# Designing a minibinder for archaeal prefoldin subunit beta

How does a small protein grip a surface that mixes exposed strands, greasy side chains and helices studded with charge? Strand backbones need hydrogen-bond partners, nonpolar groups favor cover, and charges are costly to take out of water. This site on prefoldin subunit beta, from Archaea, poses all three problems to a 71-residue minibinder.

Target sequence: MTEELPPQLQHQILQLQQIQQQLELLTIRRRQLEGELKETERAISELEKLEPNTVVYKFIGAILAQVNKDKLVEELKDKKETLEMQIKVVQRQEERTRSQLKELRDKIQQALAKRGSKVAG

Starting binder: SVFATVPRPPEVLAEVRRAYRRFLRREQQRRQREGDGEAAERRRDARLHAVLQRLAAKHPGNLQVIRAAPQ

Computed backbone of the complex, before any changes:
């Protein structure tokens, strides 16, 4: 017949696949946030190199809004802090998910080894 | 978001305003297809950044374009 594994072990393998997918999504999210952080840091650096009286345009809908350089830098620094916090949250979620994945893999491997011994015996 | 320094030469400023008007006209058609989600906004900002960077390359020292990721 086609079914070679106990239902409990089949369930654990499905759980493994779900946890693996969850980890992949978390990794993608973290990399996206890290890219946004790098772009924000570069923008802050470029704005801080501008002369103190530099007027900057922000492109809003149909208009070019003139914005205060120092206020924009402050806003971007607030965004940087938010991104740093979000990255730490996702990193902790990744770490927990990675630990869950390792534990479940170890349980499945042990069950498969035990099953091979039982079948042989 | 996209930002740019205000160019001092009036002809360069006029070019920036014209380029942005053309960009907005093209984007109105795309907005009907792409919608208003975060991913669409990122793509729109990337296209605007590219337009302004090409313009900045034509006017070295007179226009600097700065991009920060939207969120």
């Amino acid at each position: 017949m086609t079914e070679e594994l106990p239902p409990q072990l089949q369930h654990q393998i499905l759980q493994l696949q779900q946890i693996q997918q969850q980890l992949e999504l978390l990794t993608i999210r973290r990399r996206q946030l890290e890219g946004e952080l790098k772009e924000t840091e570069r923008a802050i650096s470029e704005l801080e190199k501008l002369e103190p009286n530099t007027v900057v345009y922000k492109f809003i809908g149909a208009i070019l809004a003139q914005v205060n350089k120092d206020k924009l830098v402050e806003e971007l620094k607030d965004k940087k802090e938010t991104l740093e916090m979000q990255i730490k949250v996702v990193q902790r979620q990744e770490e927990r998910t990675r630990s869950q994945l390792k534990e479940l893999r170890d349980k499945i491997q042990q069950a498969l080894a035990k099953r091979g011994s039982k079948v042989a015996g | 978001s996209v930002f740019a320094t205000v160019p001092r030469p009036p002809e360069v400023l006029a070019e920036v305003r014209r380029a942005y008007r053309r960009f907005l006209r093209r984007e109105q058609q795309r907005r009907q297809r792409e919608g208003d989600g975060e991913a669409a906004e990122r793509r729109r900002d990337a296209r605007l950044h590219a337009v302004l960077q090409r313009l900045a390359a034509k006017h070295p020292g007179n226009l600097q374009v700065i991009r920060a990721a939207p969120q």

All structures and binding changes here are computed, with none measured at the bench. Each round mutates the incumbent, the best binder so far, and is compared with it.

## Round 1: R42H+L52Y

What happens when histidine and tyrosine enter the binder's second helix? Computed binding goes down sharply, and no reliable pose emerges. Binder Arg42 had formed a salt bridge with target Glu36, while Leu52 lay against target Phe59. Losing the charge or crowding the ring could be responsible.

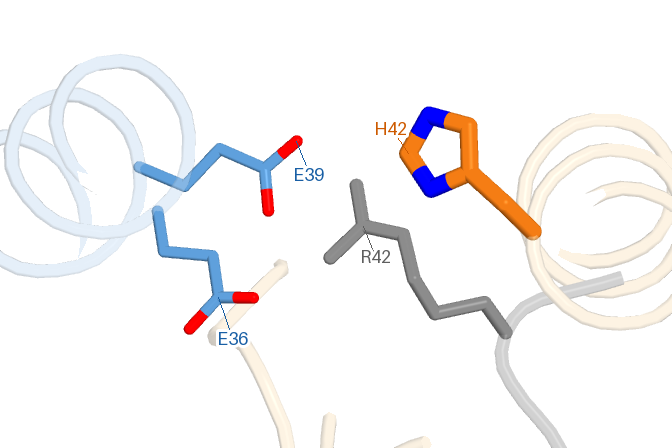
R42H near target Glu36 and Glu39, with the old side chain gray, the new one orange and target residues blue. Only one of the repeated predictions is pictured each time, with dashes for its possible hydrogen bonds; the text counts only contacts that most of the models share.

## Round 2: F3I+A4Y

What if the aromatic ring moves one place along the first strand? The design is predicted to bind better and becomes the incumbent. Binder Tyr4 takes over Phe3's contacts with target Val56, Lys58 and Leu72, while Ile3 now meets target Phe59. The backbone hydrogen bond to target Tyr57 passes from binder position 4 to 5, suggesting that the strand slides by one residue. The gain comes despite losing binder Arg42's salt bridge.

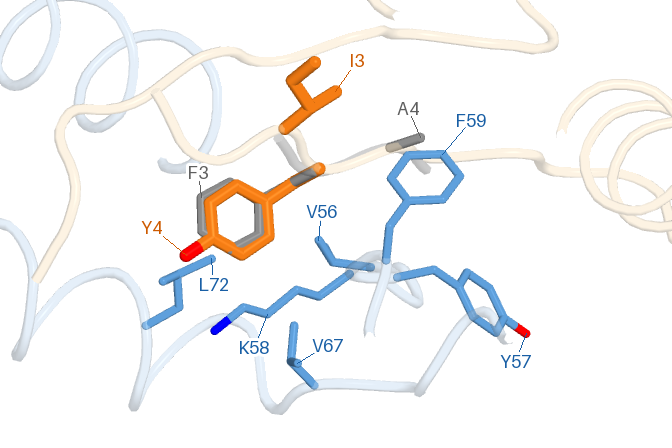
F3I+A4Y with target Val56, Tyr57, Lys58, Phe59, Val67 and Leu72.

## Round 3: Y20V+I66V

How do smaller side chains fare in the first helix and second strand? The pair is predicted to be very harmful, leaving no dependable pose. Binder Tyr20 had covered target Phe59, Ala62 and Leu64 and hydrogen-bonded to the backbone of Gly61. Binder Ile66 had nestled against target Ala43, Glu46 and Leu47. Valine cannot make that bond and shortens the reach at both sites.

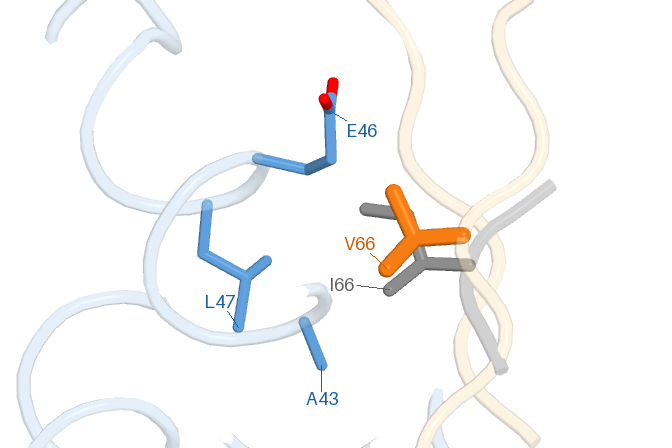
I66V beside target Ala43, Glu46 and Leu47.

## Round 4: T5V

Does swapping a hydroxyl for a methyl in the first strand matter? Computed binding goes up, and Val5 joins the incumbent. Like threonine, it pairs its backbone with target Tyr57 and rests on target Phe59. The contacts are unchanged, but a fully nonpolar side chain of similar shape plausibly suits the ring better.

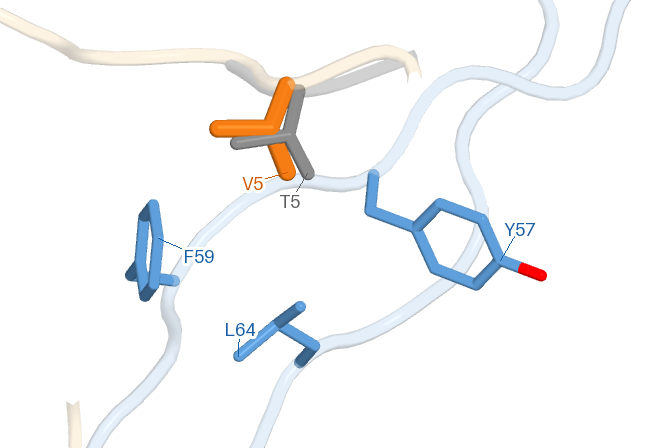
T5V with target Tyr57, Phe59 and Leu64.

## Round 5: Y4E+R67F

What comes of adding an acid to one strand and removing a base from the other? The variant is predicted to bind far worse. Binder Glu4 retains the tyrosine's neighbors, but brings charge beside target Val56 and Leu72. Binder Phe67 still touches target Glu39, without arginine's salt bridge. Either mismatch could be costly.

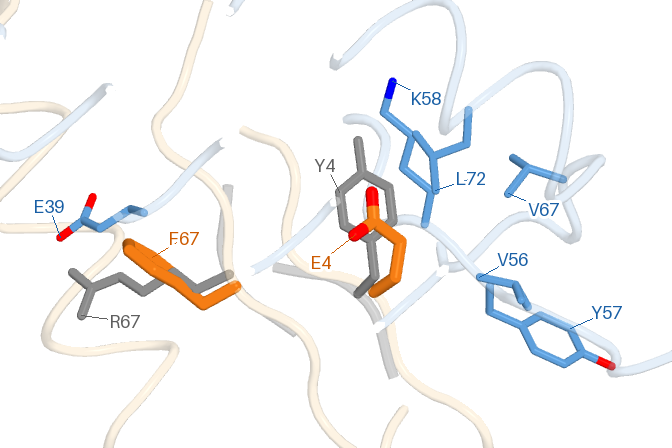
Y4E+R67F with target Glu39, Val56, Tyr57, Lys58, Val67 and Leu72.

## Round 6: V2A+I3S

What does trimming the start of the first strand do? It is predicted to be harmless, with no gain, so the incumbent stays. Binder Ala2 gives up valine's contact with target Lys58, and Ser3 only grazes target Phe59. These side-chain contacts appear dispensable.

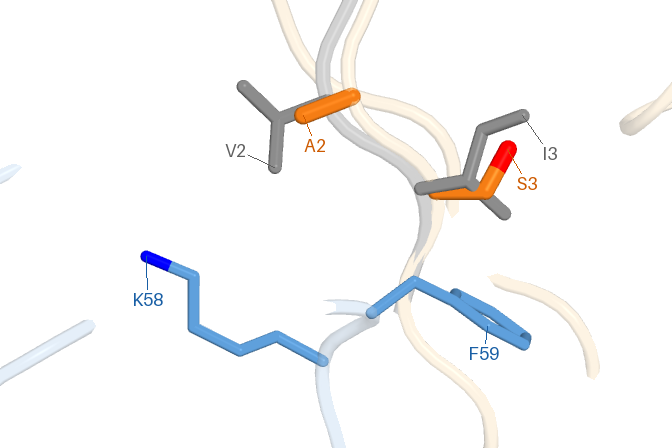
V2A+I3S near target Lys58 and Phe59.

## Round 7: I3Y+V6W

How about two large rings on that strand? Computed binding falls steeply, and the binder cannot be placed with confidence. Binder Ile3 had leaned on target Phe59, while Val6 merely brushed target Leu50, Thr54, Val55 and Val56. The added bulk may disturb strand pairing.

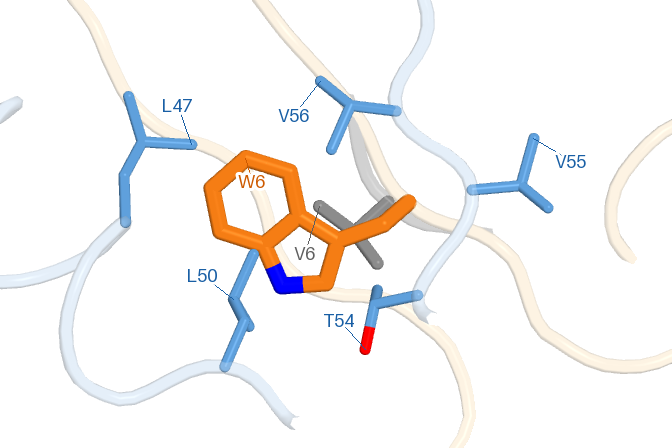
V6W near target Leu47, Leu50, Thr54, Val55 and Val56.

## Round 8: L52K

What does a lysine do in the second helix? It is predicted to be very harmful, with no trustworthy pose. Binder Leu52 had helped cover target Phe59, and a charged group is probably a poor substitute in that nonpolar cluster. Tyrosine here also accompanied a large drop, consistent with a need for a modest aliphatic side chain.

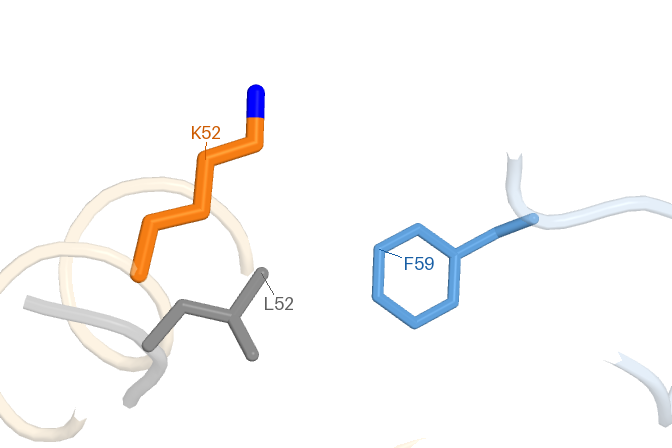
L52K beside target Phe59, with the variant laid onto the earlier design's pose.

## Round 9: V6L

What about one extra carbon at binder position 6? The design is predicted to bind worse. Leucine makes fuller contact than valine with target Leu50, Thr54 and Val56, so the contacts do not explain the loss. Valine's stronger preference for strands may matter more.

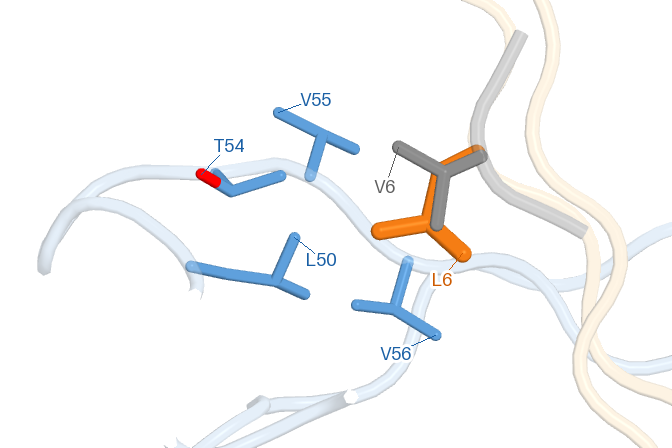
V6L with target Leu50, Thr54, Val55 and Val56.

## Round 10: S1G+E38V

Does removing polar groups at the N-terminus and in the second helix register? Computed binding holds about level, and the incumbent stays. Binder Gly1 loses serine's hydrogen bond to target Glu39, and Val38 drops glutamate's faint contact with target Gln32. Neither interaction seems to contribute much.

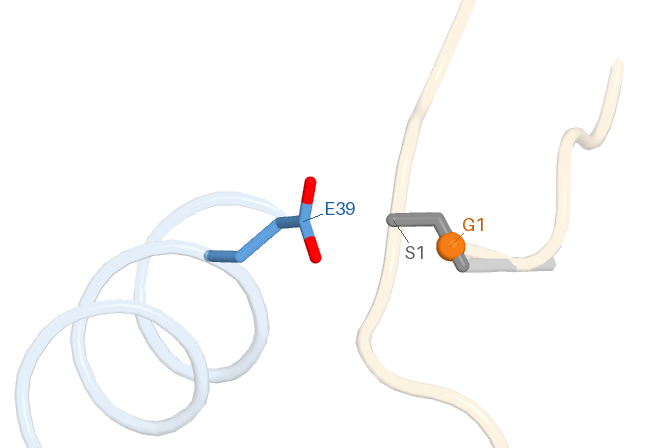
S1G near target Glu39.

## Round 11: Y20H+A69P

What follows from histidine in the first helix and proline in the tail? The pair is predicted to be helpful, and both mutations enter the incumbent. Binder His20 lets go of target Leu64 but keeps Phe59, Ala62 and the hydrogen bond to Gly61. Binder Pro69 trades alanine's backbone bond to target Thr40 for broader packing across Glu36, Glu39 and Thr40, perhaps stiffening the tail. Elsewhere, binder Arg17 reaches target Leu64, and Ile3 gains backbone pairing with target Phe59. This round cannot divide the credit.

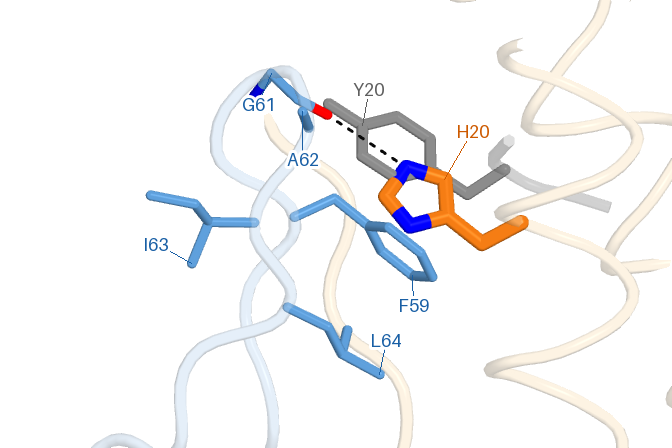
Y20H with target Phe59, Gly61, Ala62, Ile63 and Leu64.

## Round 12: Y4I+V6F

What if the first strand's ring moves from position 4 to 6? Computed binding goes down heavily. Of tyrosine's partners, target Val56, Tyr57, Lys58, Val67 and Leu72, binder Ile4 keeps only the last. Binder Phe6 reaches target Leu47, Leu50 and Val56, apparently without compensating, and binder His20 loses its hydrogen bond.

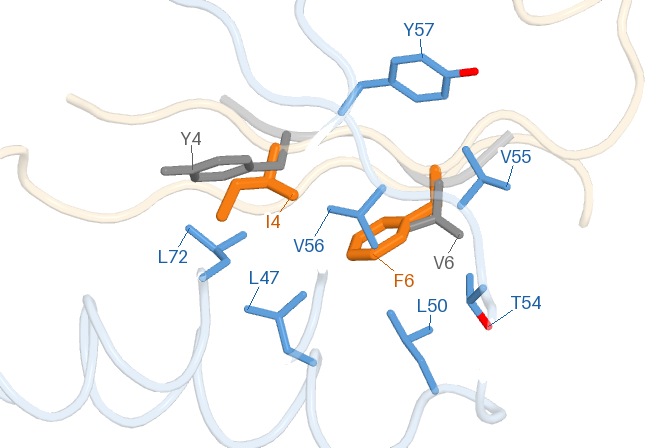
Y4I+V6F with target Leu47, Leu50, Thr54, Val55, Val56, Tyr57 and Leu72.

## Round 13: L52K+Q71E

How does lysine at 52 fare alongside a terminal glutamate? The variant is predicted to bind much worse, with no settled pose. Binder Gln71 had only skimmed target Glu75 and Lys79. Replacing binder Leu52 beside target Phe59 was damaging enough alone, so this reveals little about glutamate.

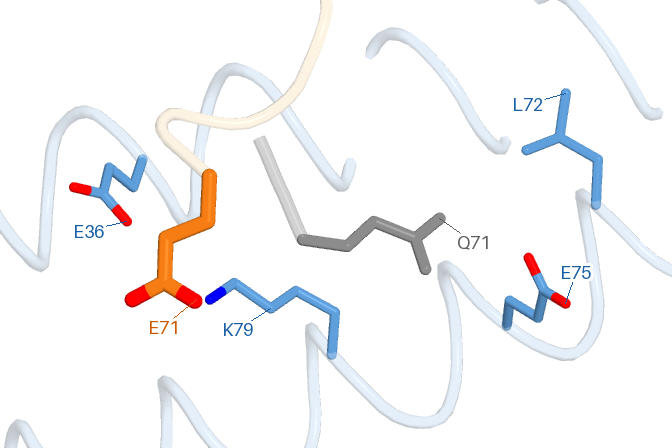
Q71E near target Glu36, Leu72, Glu75 and Lys79, with the variant laid onto the earlier design's pose.

## Round 14: L13K+A68I

What of a charge in the first helix and more bulk on the second strand? Computed binding drops a long way. Binder Lys13 keeps leucine's contact with target Tyr57 and adds a hydrogen bond, while Ile68 engages target Leu76, which alanine hardly reached. However, binder Ile3 loses its backbone pairing with target Phe59, so the local gains may come at the strand's expense.

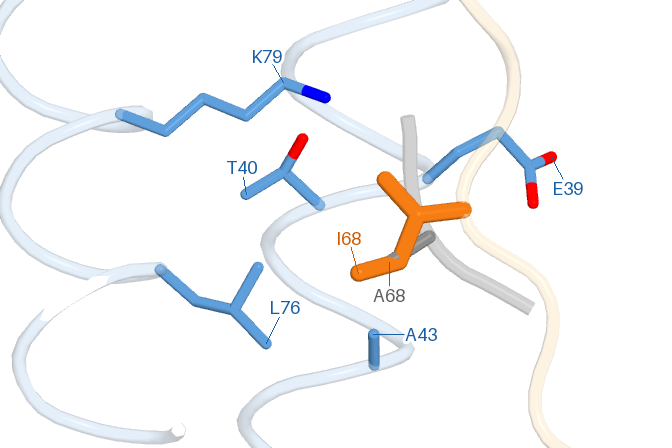
A68I with target Glu39, Thr40, Ala43, Leu76 and Lys79.

## Round 15: A68T+P69A

What happens when threonine arrives and alanine returns in the tail? The pair is predicted to be harmful. Binder Thr68, like alanine, scarcely meets the target. Binder Ala69 makes backbone hydrogen bonds to target Glu39 and Lys79 but loses proline's packing on Glu39 and Thr40. That hints at proline's value, though threonine could share the blame.

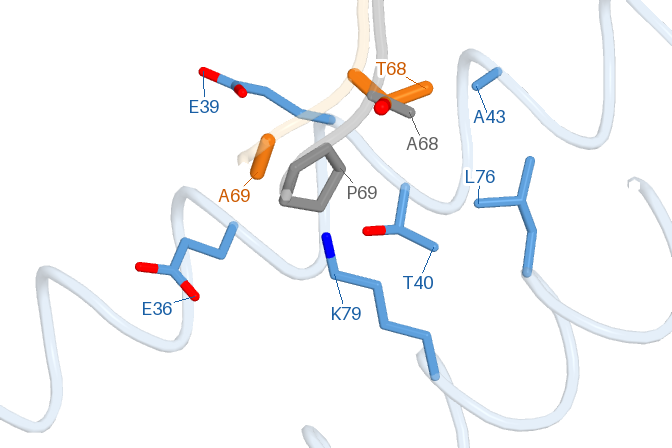
A68T+P69A with target Glu36, Glu39, Thr40, Ala43, Leu76 and Lys79.

## Round 16: H20W+I66H

How do tryptophan in the first helix and histidine in the second strand perform? Computed binding goes down markedly. Binder Trp20 still touches target Phe59 and Ala62 but lacks the hydrogen bond to Gly61. Binder His66 retains target Glu46 while abandoning the nonpolar Ala43 and Leu47. Both losses could count.

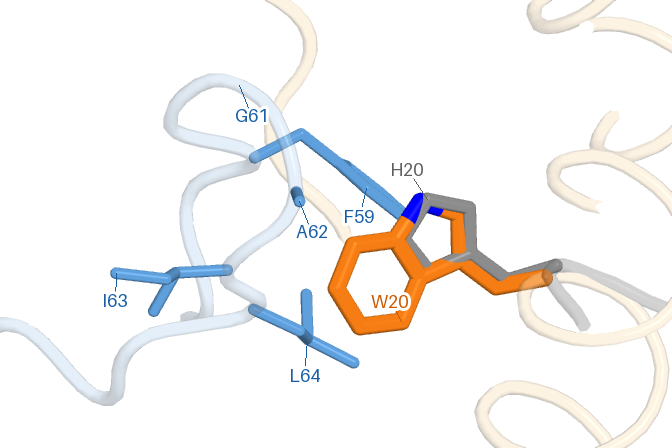
H20W with target Phe59, Gly61, Ala62, Ile63 and Leu64.

## Round 17: I66P

What does proline do in the second strand? The design is predicted to bind worse. Binder Pro66 has no lasting hold on target Ala43, Glu46 or Leu47, and binder Tyr4 shifts away from target Tyr57 and Lys58. This single mutation suggests that Ile66 helps seat the wider interface.

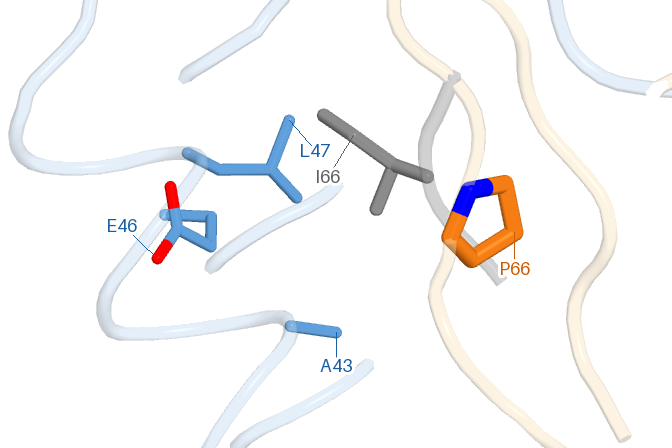
I66P near target Ala43, Glu46 and Leu47.

## Round 18: V65H

And histidine one place earlier? Computed binding goes down. Binder Val65 had only glanced off target Glu46, and histidine makes no persistent contact. The interface offers little explanation, though valine may support the binder's own strand.

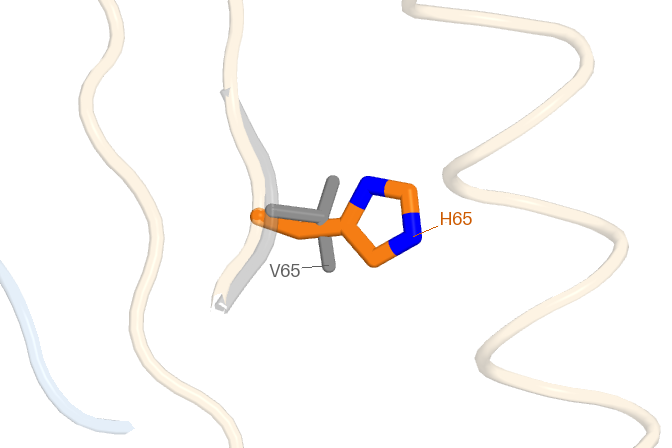
V65H, with no target residue close enough to be drawn.

## Round 19: Y4F+I66L

What about a conservative swap on each strand? The pair is predicted to be harmful. Without the hydroxyl, binder Phe4 keeps target Val56, Lys58 and Leu72 but loses Tyr57 and Val67. Binder Leu66, branched differently, misses target Ala43. Exact shape seems to matter at one or both positions.

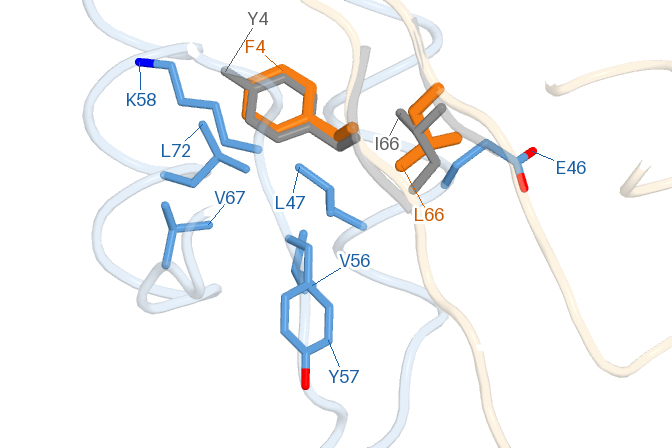
Y4F+I66L with target Glu46, Leu47, Val56, Tyr57, Lys58, Val67 and Leu72.

## What this target wants

The best design comes from round 11 and carries F3I+A4Y+T5V+Y20H+A69P. It is predicted to bind far better than the start, with a confidently modelled interface.

Final binder: SVIYVVPRPPEVLAEVRRAHRRFLRREQQRRQREGDGEAAERRRDARLHAVLQRLAAKHPGNLQVIRAPPQ

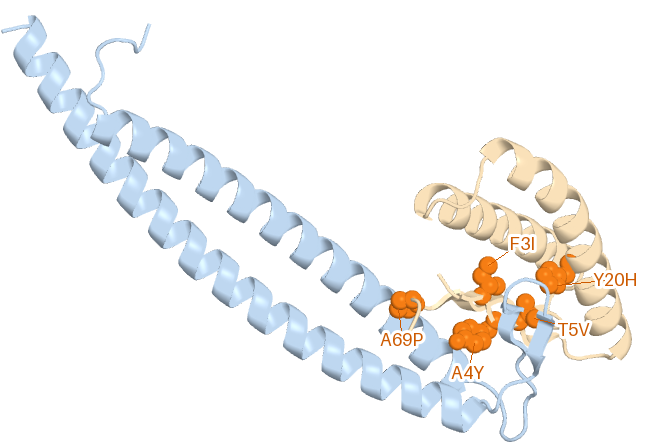
The final complex, with the target pale blue, the binder pale orange and side chains that differ from the start as orange spheres.

The predictions favor a binder strand whose backbone pairs with target Tyr57 and Phe59, with tyrosine at position 4 spanning target Val56, Lys58, Val67 and Leu72. They favor nonpolar cover for target Phe59, notably from binder Val5 and Leu52, and a ring at binder position 20 that can hydrogen-bond to target Gly61. Against the target's helix, they favor binder Ile66 at Ala43 and Leu47, and probably Pro69 across Glu36, Glu39 and Thr40.

The same predictions argue against enlarging binder Val6, replacing Val65 with histidine, or putting charge at position 52. Charges at 4 and 13 are also suspect, though tested only in pairs. The binder's first three side chains tolerate trimming, and extra contacts alone do not ensure better computed binding.